Designing an antibody Fv against archaeal elongation factor 1-beta

Target, elongation factor 1-beta: MPGKVAVIFQVYADAGKEEAVKKEIVEKLNPKGVQLEEVAFGIKIIKVMFINDDQAGTTDKEEAELRKISGVNEVEVIDESLL

Starting Fv, with each chain numbered sequentially: VH: QVQLVQSGAEVKKPGSSVKVSCKASGGIISRLTISWVRQAPGQGLEWMGWIRPFRDKPNYAQKFQGRVIITADESSNTAYMELNSLKSEDTAVYYCAKEHTRLEEEGGTYLIKTLDIWGQGTMVTVSS VL: DIVLTQTPLSLPVSLGDQASISCRSSQSVDDELGLNFLHWYLQKPGQSPKLLIYKISNLASGVPDRFSGSGSGTDFTLKISRVEAEDLGVYFCSQTDESGRYTFGAGTKLELK

Folding the sequences together gives this model.
Amino acid sequence: MPGKVAVIFQVYADAGKEEAVKKEIVEKLNPKGVQLEEVAFGIKIIKVMFINDDQAGTTDKEEAELRKISGVNEVEVIDESLL
Amino acid sequence: QVQLVQSGAEVKKPGSSVKVSCKASGGIISRLTISWVRQAPGQGLEWMGWIRPFRDKPNYAQKFQGRVIITADESSNTAYMELNSLKSEDTAVYYCAKEHTRLEEEGGTYLIKTLDIWGQGTMVTVSS
Amino acid sequence: DIVLTQTPLSLPVSLGDQASISCRSSQSVDDELGLNFLHWYLQKPGQSPKLLIYKISNLASGVPDRFSGSGSGTDFTLKISRVEAEDLGVYFCSQTDESGRYTFGAGTKLELK
């Protein structure tokens, strides 16, 4: 997909709220893909992929929107790649 | 099509530093993810780190953390790898390589990363 | 960190032989969201490595169809149906995580008997 950027976020939610946060991410932000992943005993993370236009600030805007979701503790960009 | 051309061979003494350049053509360096990979004589490939276009923050392999500095200069369209405190074990051919990222949606959603374009390599010899 | 184990380390052949090279990964390929896959590179004598096969079985541009890749989970295989002189060199498997970090196998040298 020339001229597009793939971005992957890692989202940490309050314990026990991971499914609700995942649902709200899907509904509010319509990402390309979302995965709930267990990384340690009872600790789950949410991986979120967006495909963006190659424009400055797009990733920062998505990060800000993710942080606004009730139950989100941390958001980290783990990949940002031109397609 | 992107091409990567590296600086010439270097002979260095232990304790010194080397800075290898990687000039891009057919593409703009600030829009490429560049990895650095080395190969000691008769040995395999060892990934050292990369620099990304959007974050401009390098990511280094743990083995090289604290000794390697990877940068990019848009005005000269050139990426650099600097390795400090050289030892004889650092004798190797050093390659720069461009990442290719492919989104594939058949059978799932896949983000596939490979090193598709490689520079010609730069021999760095560390000897007394 | 991912560890890739290649066998054999050296594979002597005659031209026209079939060749088979194995790679075992310490970390399984992730099929959901698809962020971590096994690839193959060929380094011919005196040359830089070149991408040969990506995502287990897809031939890179210009790679002849006598090459094939297969595997799943942690076990992967590269095959050459009929070895030609231009196929000689060192074959590396490689795996990339979702953060762009690369691991290479130790290599398999395909050489004439």

Nothing was tested at the bench, so all structures and effects on binding are model predictions.

Round 1. The substitutions were heavy Lys113Val and light Asp30Ser. Lys113, in CDR-H3, formed a salt bridge with target Asp79 and a hydrogen bond to target Ser81, while Asp30, in CDR-L1, had no consistent contact. The pair was predicted to diminish binding sharply. Val113 only grazed Ser81, Ser30 stayed clear, and light Glu98 lost its salt bridge to target Lys47. Losing the long, charged lysine was the likelier cause.

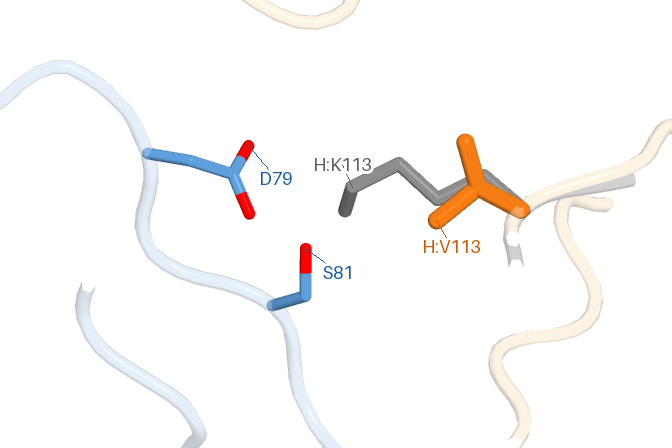
Heavy Lys113Val near target Asp79 and Ser81, with old side chains in gray, new ones in orange and target residues in blue. Throughout, dashed lines are the polar contacts of just the one model drawn; the description keeps to bonds found in a majority of the models.

Round 2. Heavy Arg31Tyr/Arg52Tyr came with light Leu33Tyr. Arg31 (CDR-H1) and Arg52 (CDR-H2) paired with target Asp54 and Asp79 respectively, and Leu33 (CDR-L1) lay against target Gly33, Gln35, Lys47 and Met49. Predicted binding fell steeply. Tyr31 met target Pro2, Tyr52 rested on target Glu80 and Leu82, and Tyr33 hydrogen-bonded to target Glu37, while heavy Phe54 lost its packing. These contacts apparently could not replace the salt bridges and nonpolar fit.

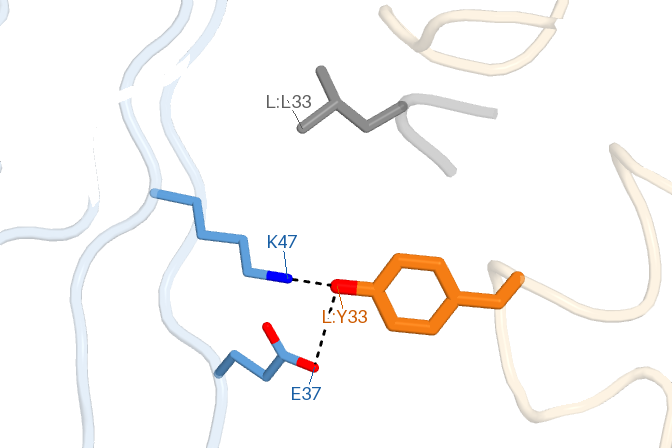
Light Leu33Tyr with target Glu37 and Lys47, the old binder overlaid on the new pose.

Round 3. Heavy Thr101Ile/Leu111Gly altered CDR-H3, where Thr101 touched target Ser81 and Leu83, and Leu111 covered target Ala6, Ile8 and Met49. The model predicted greatly diminished binding and could not place the Fv reliably. Glycine would leave that hydrophobic strand surface uncovered and loosen the loop, though the bulkier Ile101 may have contributed.

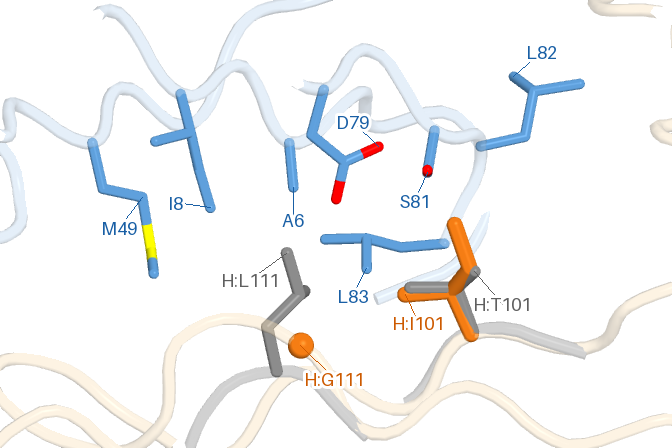
Heavy Thr101Ile/Leu111Gly overlaid on the earlier pose, with target Ala6, Ile8, Met49, Ser81 and Leu83.

Round 4. Heavy Phe54Val was paired with light Glu32Gln. Phe54, in CDR-H2, sat against target Val5 and Leu82, and Glu32, in CDR-L1, brushed target Gln35. Predicted binding was essentially unchanged, so the starting design remained the baseline. Val54 leaned on target Glu80 instead, and Gln32 skimmed target Gln35 and Glu37. The aromatic ring seemed dispensable.

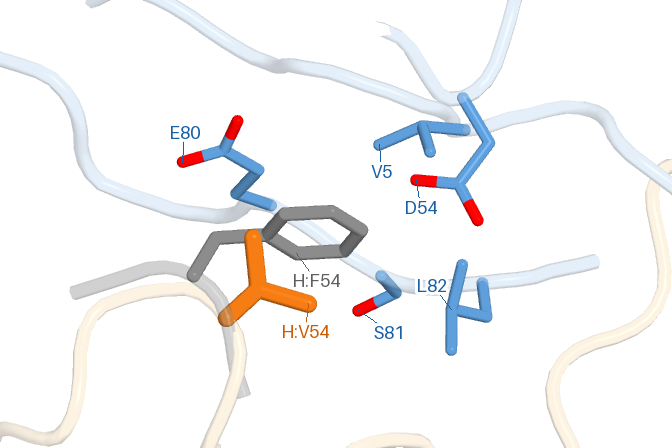
Heavy Phe54Val among target Val5, Glu80 and Leu82.

Round 5. Heavy Leu111Ile and light Leu33Gly replaced the leucines on either side of target Met49, the first also contacting target Ala6 and Ile8, the second target Gly33, Gln35 and Lys47. This was predicted to diminish binding. Ile111 kept the same partners, whereas Gly33 of the light chain hardly reached Gln35. The missing light-chain leucine was the more plausible cause, although isoleucine's different shape could also have mattered.

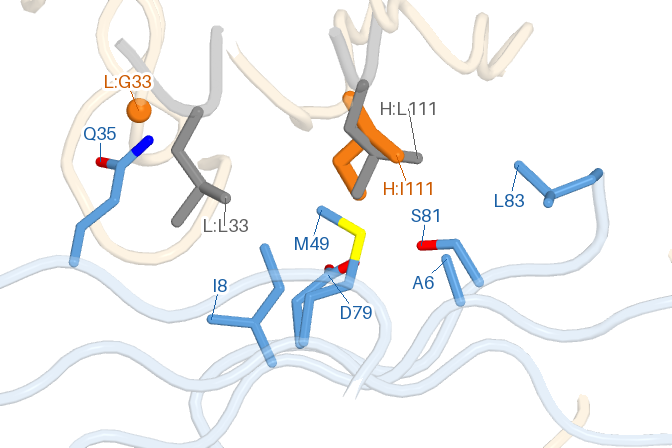
Heavy Leu111Ile and light Leu33Gly with target Ala6, Ile8, Gln35 and Met49.

Round 6. Heavy Arg31Thr and light Ser99Pro replaced the salt-bridge partner of target Asp54 and a CDR-L3 serine that just reached target Ile78. The prediction stayed about level, and neither was kept. Thr31 grazed target Leu82, while Pro99 settled against target Ile78 and Asp79. Light Glu32 and Leu33 gained backbone hydrogen bonds to target Gln35, but light Glu98 lost target Lys47. Gains and losses may have cancelled.

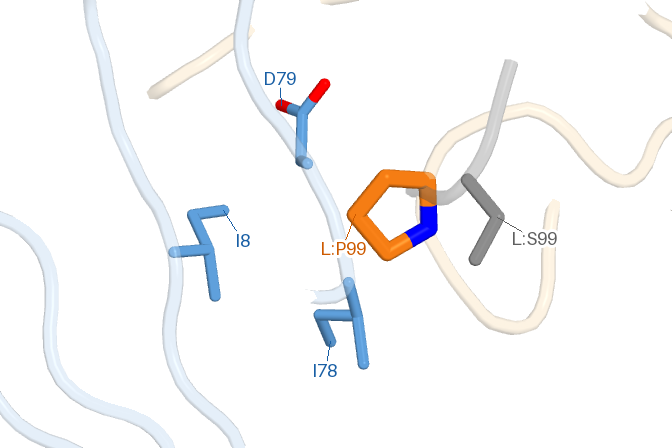
Light Ser99Pro beside target Ile8, Ile78 and Asp79.

Round 7. Heavy His100Asn/Thr101Ser/Thr109Pro all fell in CDR-H3. His100 had no stable contact, Thr101 lay on target Ser81 and Leu83, and Thr109 on target Met49. The set was predicted to boost binding and became the baseline. Asn100 remained off the target and Ser101 touched it only lightly, but Pro109 packed against target Lys32 as well as Met49. Light Glu32 and Leu33 also engaged target Gln35 more closely. Proline may have stiffened the loop in a useful shape, though its effect was not isolated.

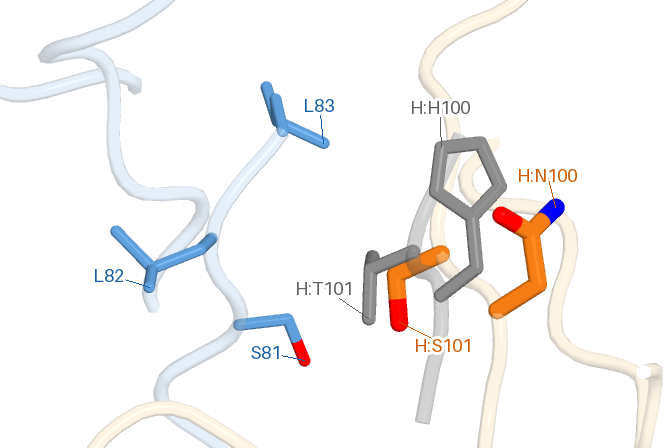
Heavy His100Asn/Thr101Ser near target Ser81, Leu82 and Leu83.

Round 8. Next came heavy Arg55His/Leu111Asn. Arg55, in CDR-H2, formed a salt bridge with target Glu80 and leaned on target Val77, while Leu111 covered target Ala6, Ile8 and Met49. Predicted binding dropped drastically, with no dependable pose. A polar amide would suit that greasy patch poorly, and a mostly neutral histidine would be a weak replacement for arginine's charge.

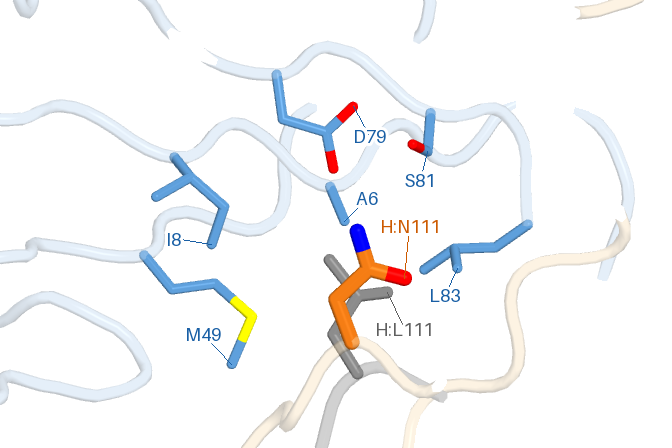
Heavy Leu111Asn overlaid on the earlier pose, with target Ala6, Ile8 and Met49.

Round 9. Heavy Arg55Leu/Ser101Glu changed the same partner of target Glu80 and the serine skimming target Ser81, Leu82 and Leu83. Binding was predicted to diminish severely, and the docking became uncertain. Removing a positive charge and adding a negative one probably made the Fv a poorer match for the acidic stretch around target Asp79 and Glu80.

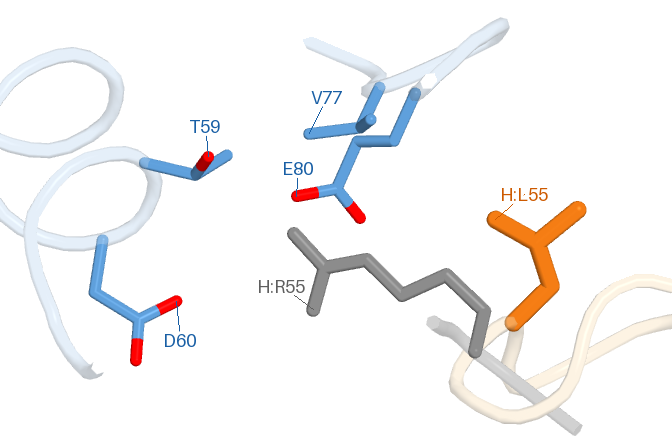
Heavy Arg55Leu overlaid on the earlier pose, with target Thr59, Asp60, Val77 and Glu80.

Round 10. Heavy Arg52His came with light Leu33Thr. In this baseline Arg52 only brushed target Ile78, Asp79 and Glu80, while Leu33 contacted target Gly33, Gln35 and Lys47, with a backbone hydrogen bond to Gln35. The result was a large predicted loss of binding. His52 hydrogen-bonded to the Glu80 backbone, but Thr33 scarcely reached Gln35, and light Glu32 lost its packing there. Both the shorter light-chain residue and the lost positive charge could have been responsible.

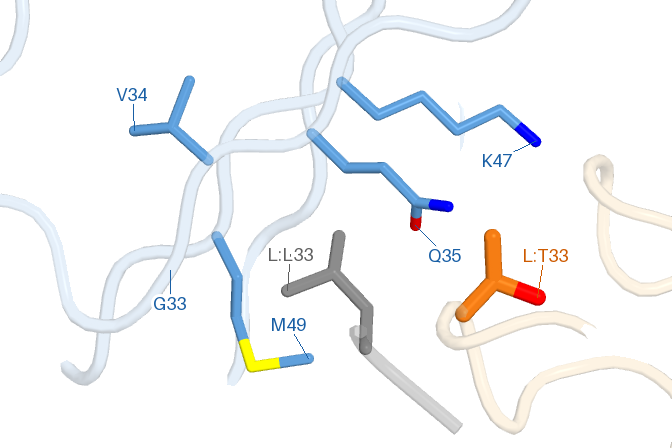
Light Leu33Thr facing target Gly33, Gln35, Lys47 and Met49.

Round 11. Heavy Arg52Pro/Pro109Trp replaced the arginine near target Asp79 and the proline against target Lys32 and Met49. The model predicted much weaker binding and found no trustworthy placement. Proline could have distorted CDR-H2 as well as removing its charge at this position, and tryptophan may have been too bulky for the CDR-H3 site.

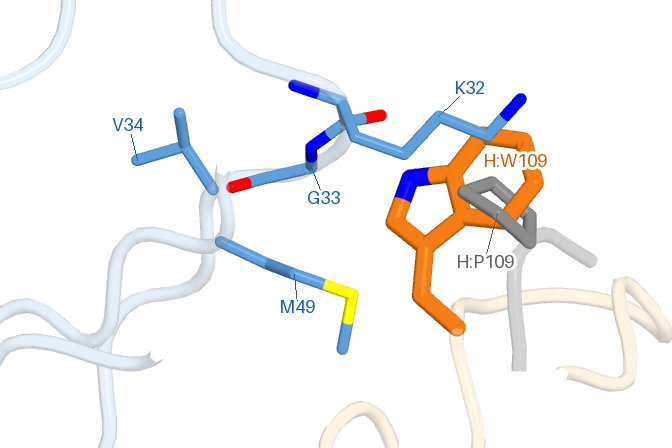
Heavy Pro109Trp with target Lys32, Gly33, Val34 and Met49.

Round 12. Heavy Arg52Phe/Lys113Asn involved the arginine skirting target Ile78 to Glu80 and the lysine bonded to target Asp79 and Ser81. Predicted binding was heavily diminished, and the pose was unreliable. Neither replacement could offer Asp79 a countercharge, which fitted the earlier losses involving these positions.

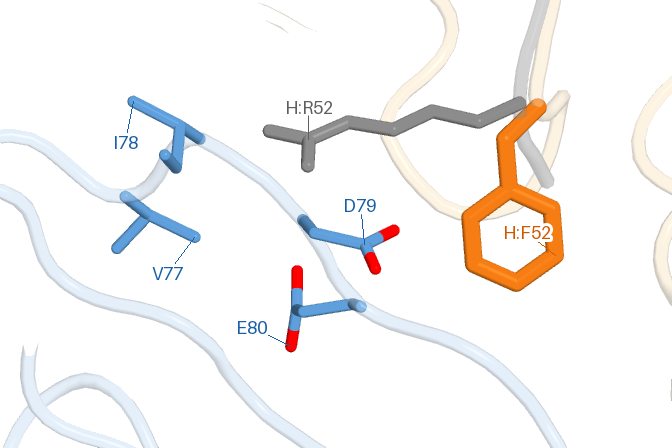
Heavy Arg52Phe overlaid on the earlier pose, with target Val77, Ile78, Asp79 and Glu80.

Round 13. Heavy Arg55His returned, now with light Asp30Gln. Arg55 contacted target Val77 and Glu80, and Asp30 had no regular partner. The pair was predicted to diminish binding. His55 made a hydrogen bond to Glu80 in place of the salt bridge, probably a weaker link, and Gln30 grazed target Glu37. The milder loss suggested that heavy Leu111Asn had accounted for much of the drop in round 8.

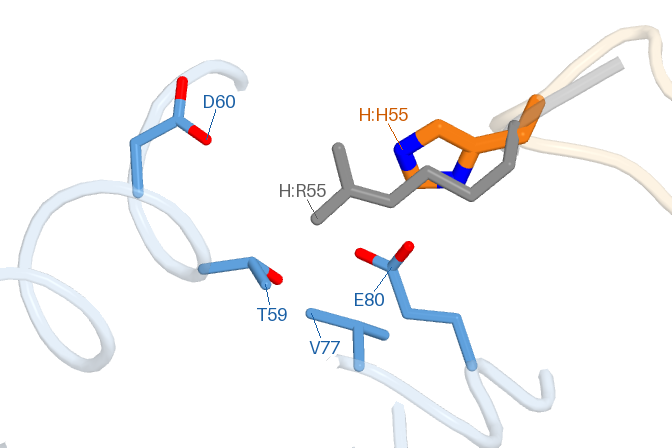
Heavy Arg55His near target Thr59, Asp60, Val77 and Glu80.

Round 14. Heavy Ser101Thr/Pro109Arg restored the original threonine where serine skimmed target Ser81 to Leu83, and replaced the proline on target Lys32 and Met49. Predicted binding declined. Thr101 regained its packing on Ser81 and Leu83, but Arg109 made only glancing contact with Lys32 and Met49. A flexible cation beside a lysine likely fitted less well than the compact ring.

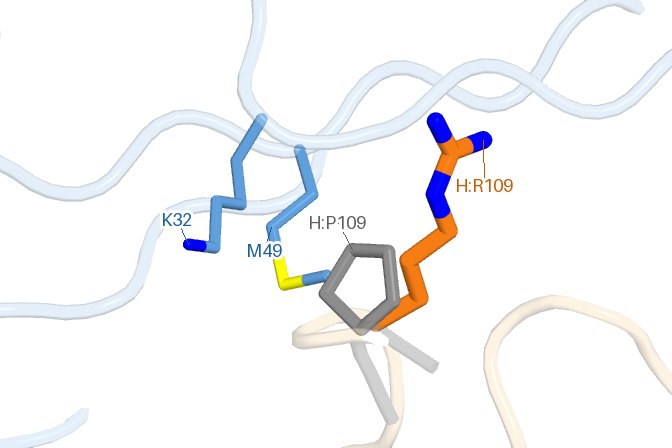
Heavy Pro109Arg beside target Lys32 and Met49.

Round 15. Light Asp30Asn/Asp97Arg changed acidic residues in CDR-L1 and CDR-L3, neither in consistent contact with the target. This was predicted to boost binding and became the baseline. The new residues made no lasting contact either. Heavy Pro109 shifted from target Lys32 toward target Gly33, Val34 and Gln35, heavy Glu105 lost its salt bridge to Lys32, and heavy Leu103 left target Ile51. The contacts did not clearly explain the gain, though less negative charge may have helped against an acidic target.

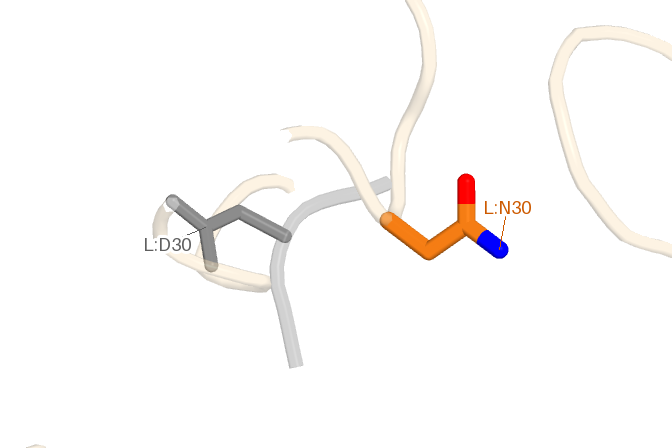
Light Asp30Asn, the old binder overlaid on the new pose, with no target residue near enough to draw.

Round 16. Light Asn30Asp/Ser99Arg restored the aspartate and changed the CDR-L3 serine; neither old residue held a steady contact in this baseline. Predicted binding barely moved, and the baseline stood. Arg99 formed a salt bridge with target Glu76 and lay along target Ile78, while Asp30 stayed clear. The returning negative charge may have offset the new interaction.

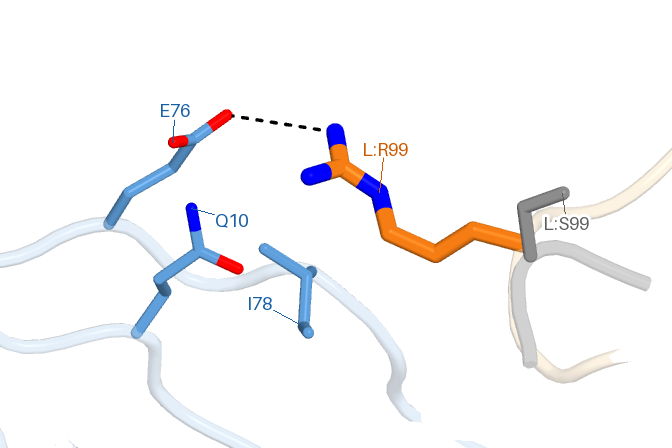
Light Ser99Arg with target Gln10, Glu76 and Ile78.

Round 17. Light Arg97Asp/Ser99Arg reverted position 97 and retried the arginine at 99, again replacing residues without stable contacts. The pair was predicted to boost binding and was kept. Arg99 again engaged target Glu76 and Ile78, and Asp97 stayed off the target. Heavy Arg52 gained hydrogen bonds to target Ser81 and the Glu80 backbone, while heavy Arg55 moved its packing from target Val77 to Glu80. Arg97 was evidently unnecessary here, and Arg99 seemed most useful alongside Asn30 and Asp97.

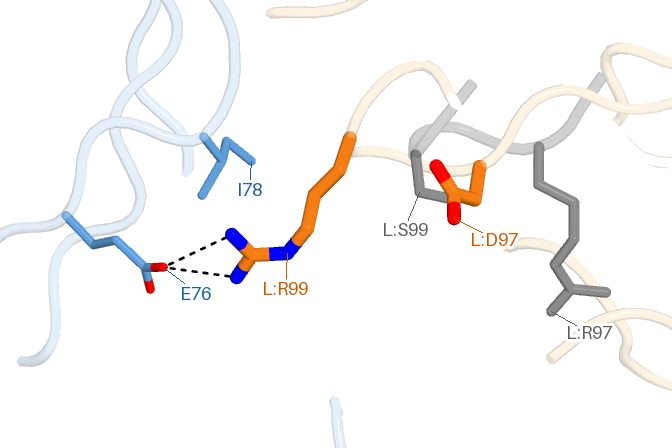
Light Arg97Asp/Ser99Arg with target Glu76 and Ile78.

The round 17 design was the best overall, with a confidently modelled interface and far stronger predicted binding than the start. It carried heavy His100Asn/Thr101Ser/Thr109Pro and light Asp30Asn/Ser99Arg.

Final Fv: VH: QVQLVQSGAEVKKPGSSVKVSCKASGGIISRLTISWVRQAPGQGLEWMGWIRPFRDKPNYAQKFQGRVIITADESSNTAYMELNSLKSEDTAVYYCAKENSRLEEEGGPYLIKTLDIWGQGTMVTVSS VL: DIVLTQTPLSLPVSLGDQASISCRSSQSVNDELGLNFLHWYLQKPGQSPKLLIYKISNLASGVPDRFSGSGSGTDFTLKISRVEAEDLGVYFCSQTDERGRYTFGAGTKLELK

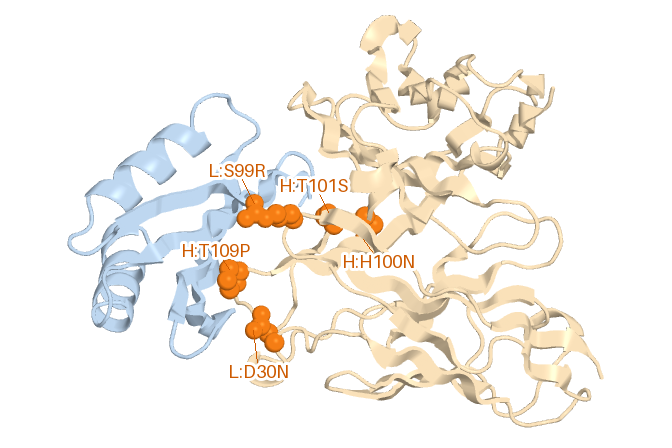
The final complex, with the target in pale blue, the Fv in pale orange and side chains that differ from the start as orange spheres.

The predictions favored long, positively charged side chains along the target's acidic strand: heavy Arg52 and Lys113 at Asp79 and Ser81, heavy Arg55 at Glu80, and light Arg99 at Glu76. They also favored a leucine-sized hydrophobe at heavy 111 over target Ala6, Ile8 and Met49, a compact proline at heavy 109 against target Gly33 to Gln35 and Met49, and leucine at light 33 beside target Gln35. Neutral Asn30 on the light chain hydrogen-bonded to target Glu37 in the final model, as did heavy Tyr110, which was never varied. Heavy Arg31 and Phe54 appeared more replaceable.

The models argued against neutralizing heavy 52, 55 or 113, putting glycine or a polar residue at heavy 111, shrinking light 33, or placing a large side chain at heavy 109. Because substitutions always came in groups, these preferences are inferences from combinations.